The target is a putative zinc ribbon domain-containing protein from bacteria, and the sequence used here may be just one domain of it. The binding site is a largely hydrophobic stretch of helical surface, bordered by loops that include the start of the chain.

Target sequence: MDFCQSCGMPLENPGDHGTGSDGGIDNDYWCHCLVAGRFTEPDITMEEMIDKVVGYMENHADIPKGQARPMLVTFMPTLKRWKGEGYFPPTLKHKN

The binder is a 112-residue nanobody, which starts as: EVQLVESGGGLVQAGGSLRLSCVASGIGASLNFAAWYRQPPGNERDWVATILGDVTQYADSVKGRFTVSRDNAKNTLYLQMNSLEPEDTATYYCWDFSHKIWGQGTLVTVSS

In silico complex, binder last:
């Protein structure tokens, strides 16, 4: 994938990618989102992730405050981690 | 250094159409992760549309009327604007998420 399926971070270089459980490069997630096959923040909600990414964008871009959130609210639910809109029942697979 | 140049703005009557272009140039130039913003006179820049790889998203005010697209071979981002309204009057800017750079803007004026 061309961007992280958890936070939306662009994956432009091999070093941007996270790692799977076998230590290999993961194709879907950013290196700060997936390490050794596990999410670095397994309990974060989509809304909390939106808040975090809005803060990141405000610190690193000339985007006016409040102008990143409308884009992220429409974009974040389309990512693999968050599919199912804003309604995320606990997945039983990650606890095992 | 990466540069973005928008073009295609102009004067158009309400109900009309325009197609904007944003051409990226320079070392490392790409539009893999890009957006359109617009700045109405006297206001802040507002988000219009985003393209992230093959995924597109739109502000509610333009859904169904505007379409963002990209031609990777030409390093060009497009914004097709249909059914234009006077409220769409603004300077339109291209944004590159990777290099955190804006274009110079292209003015769109929609008259009744």
């Amino acid at each position: 994938m061309d961007f992280c399926q958890s936070c939306g971070m662009p994956l432009e270089n091999p070093g941007d990618h996270g790692t799977g459980s076998d230590g290999g490069i993961d194709n879907d997630y950013w290196c700060h989102c997936l390490v050794a096959g596990r999410f670095t923040e397994p309990d974060i909600t989509m809304e909390e992730m939106i808040d975090k990414v809005v803060g990141y964008m405000e610190n690193h871009a000339d985007i006016p405050k409040g102008q990143a959130r409308p884009m992220l609210v429409t974009f974040m639910p389309t990512l693999k981690r968050w599919k199912g809109e804003g309604y995320f029942p606990p997945t039983l697979k990650h606890k095992n | 250094e990466v540069q973005l140049v928008e073009s295609g703005g102009g004067l158009v009557q309400a109900g009309g159409s325009l197609r904007l272009s944003c051409v990226a140039s320079g070392i490392g130039a790409s539009l893999n992760f890009a957006a359109w913003y617009r700045q109405p006179p006297g206001n802040e820049r507002d988000w219009v549309a985003t393209i992230l790889g093959d995924v597109t998203q739109y502000a509610d005010s333009v859904k169904g009327r505007f379409t963002v697209s990209r031609d990777n071979a030409k390093n060009t981002l497009y914004l097709q604007m249909n059914s234009l309204e006077p409220e769409d009057t603004a300077t339109y800017y291209c944004w590159d998420f990777s290099h955190k750079i804006w274009g110079q803007g292209t003015l769109v004026t929609v008259s009744s």

Nothing here is measured in a lab: both the structures and the effect of each replacement are computer predictions. Residues are numbered sequentially along each chain, not by an antibody scheme.

At the outset, the nanobody's CDR1 lays F33 against the target's D2, F3, P10 and E12. CDR2 covers target F3, M71, T74 and F75, while CDR3 reaches E12, M57, H60, A61, I63 and M71. Framework residues Y37, W47 and W102 join in along the stretch from target I63 to M71. Replacements are always in the binder, and each variant is built on and compared with the best design so far, called the parent.

We begin in CDR2 with G53V and V55D, and the modelled interface deteriorates. In the parent, G53 only grazes target D2, and V55 rests against target F3. The variant cannot be placed reliably, so its contacts are unknown. A branched side chain may not fit where glycine sat, and aspartate is a poor partner for a phenyl ring, but either could be responsible.

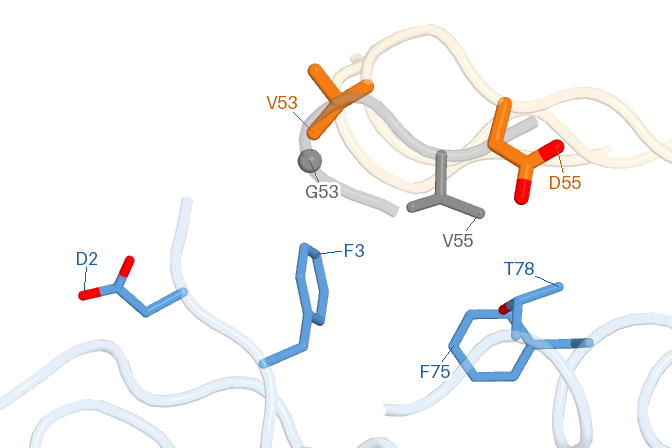
G53V and V55D near target D2, F3, F75 and T78, with old side chains in gray, new ones in orange and target residues in blue. In every panel, a dashed line is a polar contact in that particular model; the text counts only contacts that most of the models share.

Pairing F33Q in CDR1 with S98N in CDR3 also makes the modelled interface deteriorate. Binder F33 had spread its ring over target D2, F3, P10 and E12, and S98 had a hydrogen bond to E12. No dependable pose emerges. Losing a broad aromatic surface seems a likely cost, though the asparagine may contribute too.

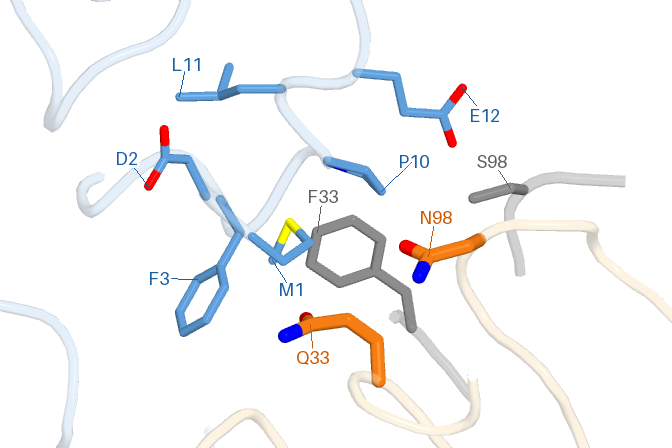
F33Q and S98N beside target M1, D2, F3, P10, L11 and E12.

With T50M and L52D, both in CDR2, the modelled interface deteriorates. The parent's T50 touches target M71, and its L52 lies against target F3 and F75. The variant's position is uncertain, but a carboxylate beside two phenyl rings would give up water with little in return. The methionine's own effect cannot be separated out.

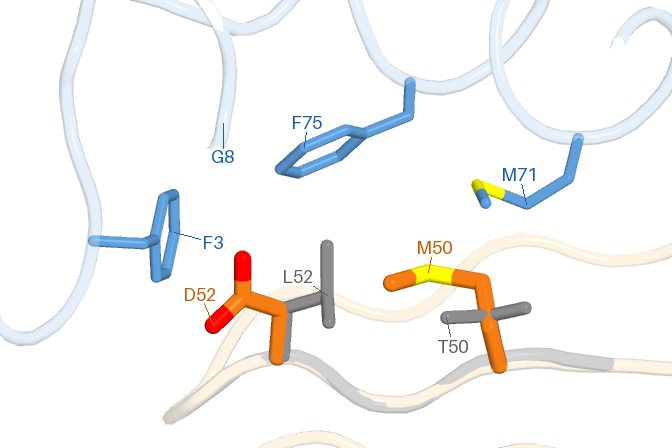
T50M and L52D, laid onto the parent's pose, with target F3, G8, M71 and F75.

S98R on its own leaves the modelled interface about the same. The serine's hydrogen bond to target E12 gives way to a salt bridge, with the arginine also lying against that glutamate. A new charge pair can look like a sure gain, but the cost of desolvating and ordering a long side chain may cancel it. The parent keeps S98.

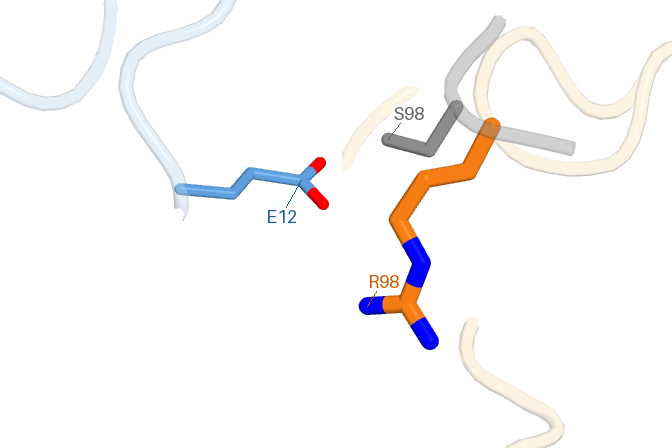
S98R next to target E12.

When G53I is the only replacement, the modelled interface deteriorates. The glycine had just a glancing contact with target D2, and the isoleucine variant has no trustworthy pose. Both branched residues tried here appear in poorer designs, which suggests that this spot in CDR2 needs either glycine's small size or its backbone freedom.

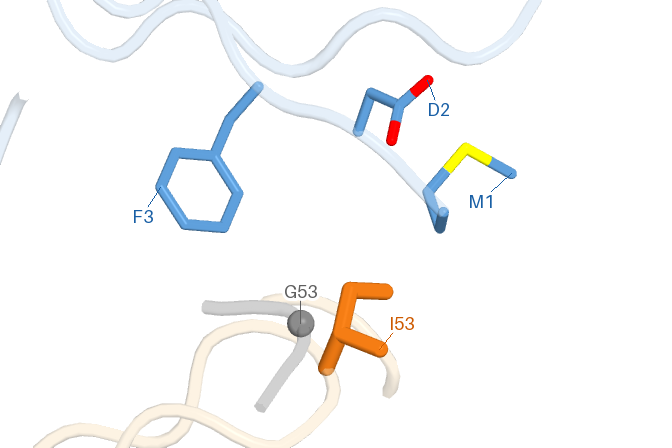
G53I near target M1, D2 and F3.

The CDR3 replacement K100V leaves the modelled interface essentially unchanged. The lysine had leaned on target H60, and the valine's contacts cannot be read because the variant's placement is uncertain. That tentatively suggests the lysine's charge and length add little here. The starting design remains the parent.

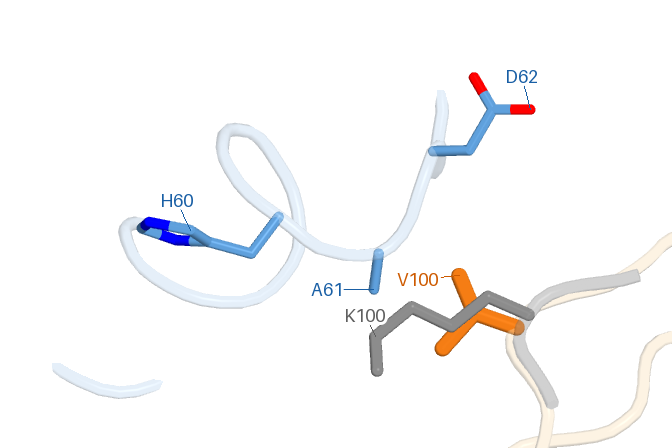
K100V alongside target H60, A61 and D62.

Next come L52E and V55I, and the modelled interface deteriorates. Both original side chains touch target F3, with L52 also reaching F75, and the variant does not settle into a clear pose. Valine to isoleucine is a mild change, so suspicion falls on the glutamate, the second acid tried beside these rings. Neither acid is tested alone, however.

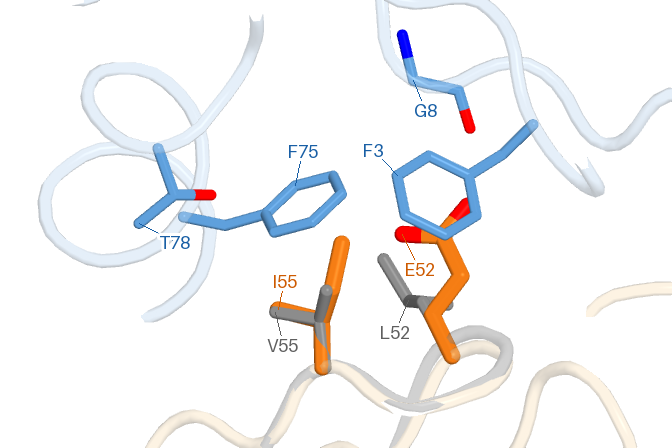
L52E and V55I, overlaid on the parent's pose, with target F3, G8, F75 and T78.

Combining T50Y in CDR2 with F97L in CDR3, the variant sees its modelled interface deteriorate. In the parent, both positions touch target M71, and F97 also meets target M57. Tyrosine adds considerable bulk at one spot while leucine removes a ring at the other. Without a reliable structure, there is no telling which matters more.

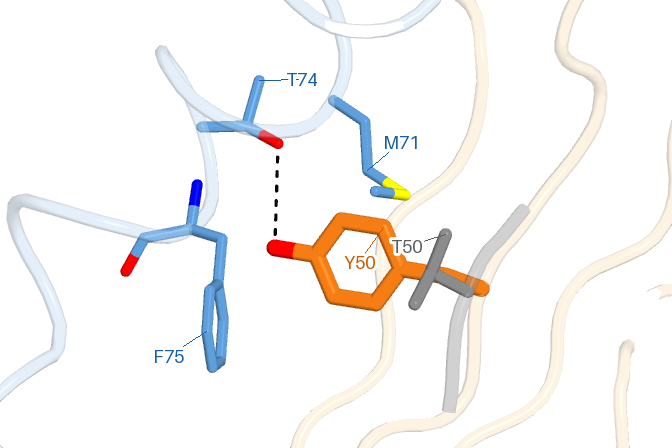
T50Y among target M71, T74 and F75.

With Q57M in CDR2, the modelled interface improves. The glutamine had rested on target T74, whereas the methionine reaches target F75, plausibly a better match because a nonpolar chain now meets an aromatic ring. Contacts shift elsewhere too. Binder F33 picks up target M71, and binder W95 gains target M57 and trades its packing against A61 for a hydrogen bond to that residue's backbone. Binder F97 leaves target M57 and M71 and now lies against P10, Y56 and A61. This variant becomes the parent.

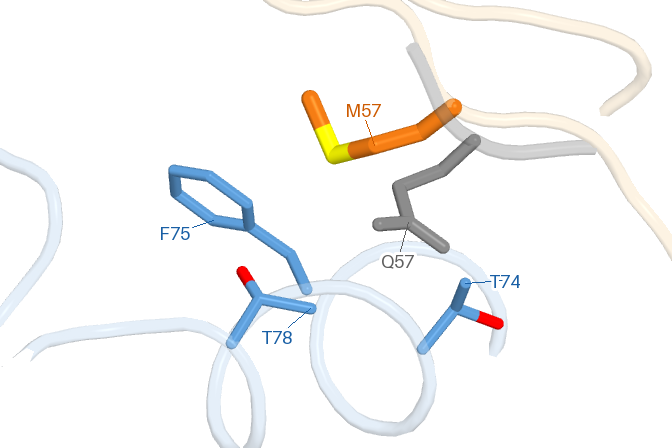
Q57M facing target T74, F75 and T78.

On this new parent, D54G and M57D make the modelled interface deteriorate sharply. Binder D54 had no consistent contact with the target, while binder M57 supplied the new contact with F75. The variant's pose is unresolved. Putting a charge where a nonpolar residue has just helped is the likelier problem, although glycine at 54 could also loosen the loop.

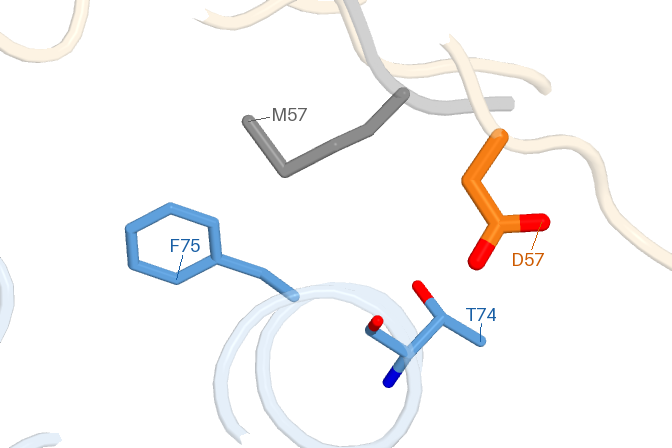
The binder's M57D with target T74 and F75.

F97D alone causes the modelled interface to deteriorate severely. The phenylalanine had been nestled against target P10, Y56 and A61, and the aspartate variant cannot be positioned with confidence. A short, charged side chain probably leaves that nonpolar space unfilled and is costly to bury.

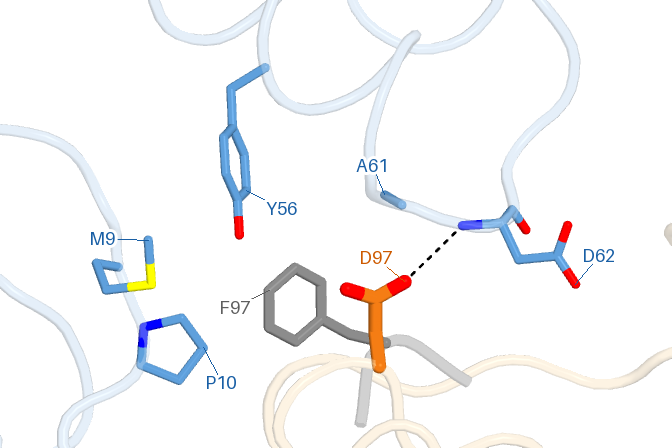
F97D amid target M9, P10, Y56, A61 and D62.

After the single replacement T50I, the modelled interface deteriorates by a wide margin. The threonine had touched target M71, and a more hydrophobic residue might seem a natural partner for methionine. With no reliable pose, the contacts do not explain the result. One possibility is that isoleucine, larger than threonine and just as constrained by its branch next to the backbone, has the wrong shape for the space.

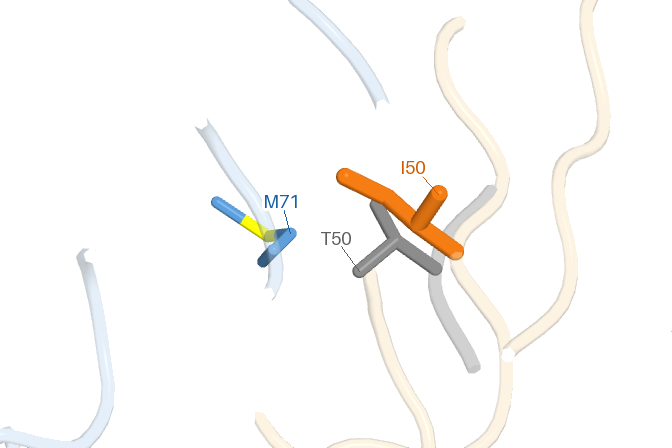
T50I beside target M71.

With F97V, the modelled interface again deteriorates steeply. Valine keeps the position nonpolar, yet the parent's fit against target P10, Y56 and A61 gives way to an uncertain pose. Taken with the aspartate result, this implies that being hydrophobic is not enough, and that the side chain also needs some reach.

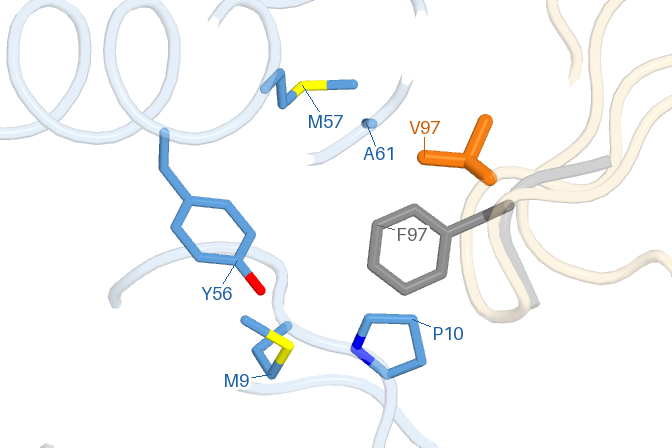
F97V with target M9, P10, Y56, M57 and A61.

The next variant carries N32S in CDR1 and M57I in CDR2, and its modelled interface improves. Binder N32 had no lasting contact, while the serine touches target M1. Isoleucine at 57 keeps the methionine's contact with target F75, using a less flexible side chain. The gain could come from the new contact, the firmer packing or both, and the two replacements go forward together in the new parent.

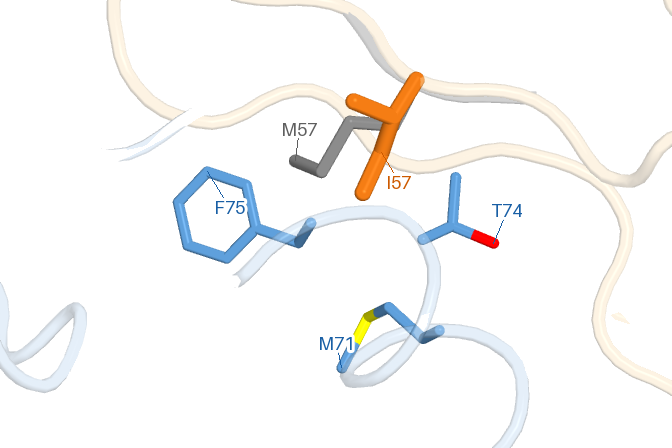
The binder's M57I against target M71, T74 and F75.

Making F97L and K100R together in CDR3, we find that the modelled interface deteriorates. Leucine keeps the phenylalanine's contact with target P10 but loses Y56. The lysine had lain against target H60 and A61, and the arginine stays on A61 while hydrogen bonding to Y56 and the H60 backbone. Elsewhere, binder F33 gains target D2 but loses M71, binder W95 gains packing against A61, and binder S32 lets go of M1. The new hydrogen bonds apparently do not make up for what is lost.

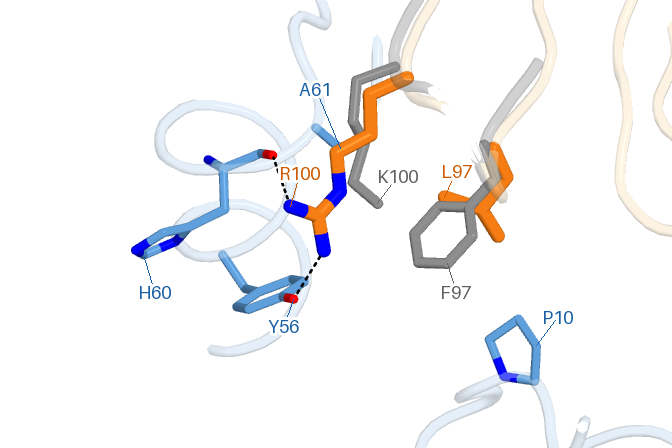
F97L and K100R near target P10, Y56, H60 and A61.

When F97L is paired with L52V, the modelled interface improves. The smaller valine still touches both target F3 and F75, and L97 keeps P10 while exchanging Y56 for target M57. Binder F33 adds target M57 and F75, and binder I57 adds T74, although W102 loses P64. Trimming two side chains may let their neighbors settle closer. F97L has also appeared in two poorer variants, so the credit belongs to this combination, which becomes the parent.

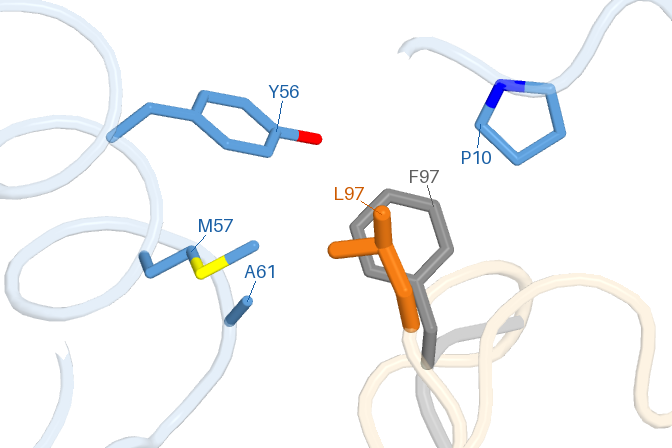
F97L surrounded by target P10, Y56, M57 and A61.

T50L leaves the modelled interface roughly level. Leucine keeps the threonine's contact with target M71 and extends to F75, but binder F33 loses M71, so the gain and loss may offset each other. Leucine branches farther from the backbone than isoleucine, which could explain why it is tolerated, though the two are tested on different parents. T50 stays.

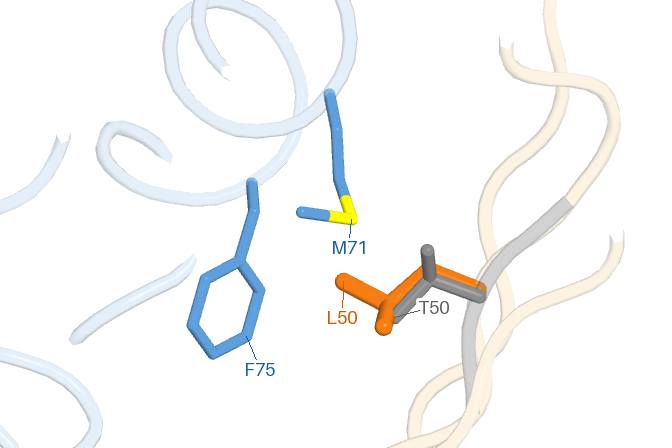
T50L next to target M71 and F75.

With A35M in CDR1 and K100R in CDR3, the modelled interface deteriorates. Alanine had only brushed target M71, and the methionine makes full contact with it. Arginine again hydrogen bonds to target Y56 and touches A61, but gives up the lysine's contact with H60. Binder W95 gains packing against A61, while S32 loses target M1, F33 loses target M57 and T50 loses M71. The methionine may be crowding out its neighbors. Both K100R variants also lose the M1 contact and fare worse, though the arginine is never tested alone.

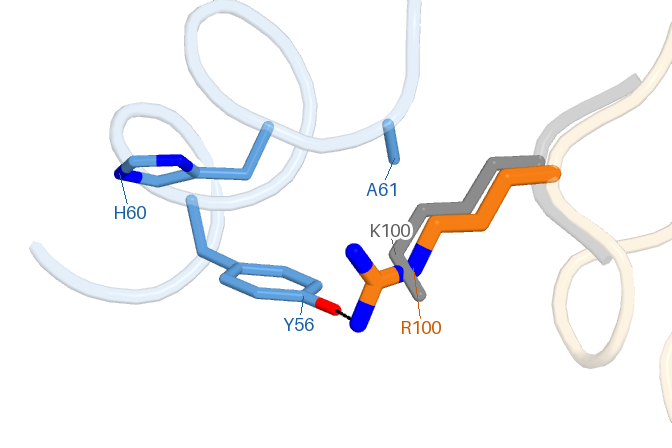
K100R with target Y56, H60 and A61.

The best design overall is therefore the one that adds L52V and F97L to its parent. It differs from the start by N32S, L52V, Q57I and F97L. Its modelled interface is far better than the starting one, although the prediction is only moderately confident.

Final sequence: EVQLVESGGGLVQAGGSLRLSCVASGIGASLSFAAWYRQPPGNERDWVATIVGDVTIYADSVKGRFTVSRDNAKNTLYLQMNSLEPEDTATYYCWDLSHKIWGQGTLVTVSS

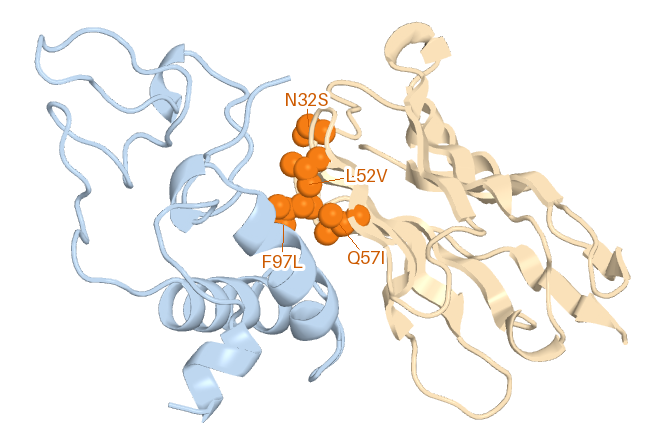
The whole final complex, with the target in pale blue, the binder in pale orange and the side chains that differ from the start as orange spheres.

The predictions favor a binder that covers the target's F3, P10, M57, M71 and F75 with well-fitted nonpolar side chains. Binder F33 spans much of that patch. Valines at 52 and 55 cover target F3, and position 57 does well with methionine or isoleucine against F75. Position 97 needs a hydrophobic residue with reach toward target P10, either phenylalanine or, alongside V52, leucine. Binder Y37, W47, W95 and W102, never varied here, line the stretch from target A61 to T74. At the edge, serines at 32 and 98 hydrogen bond to target E12, and a salt bridge from 98 brings no predicted gain.

The predictions disfavor short side chains at 97, isoleucine at 50, where threonine or leucine serves, and branched residues in place of G53. Acids at 52, 55 or 57 and arginine at 100 also look worth avoiding, though each is seen only alongside another replacement. On this target, the modelled interface responds best to nonpolar side chains of the right size and shape, and extra bulk or an added polar bond is no guarantee of a gain.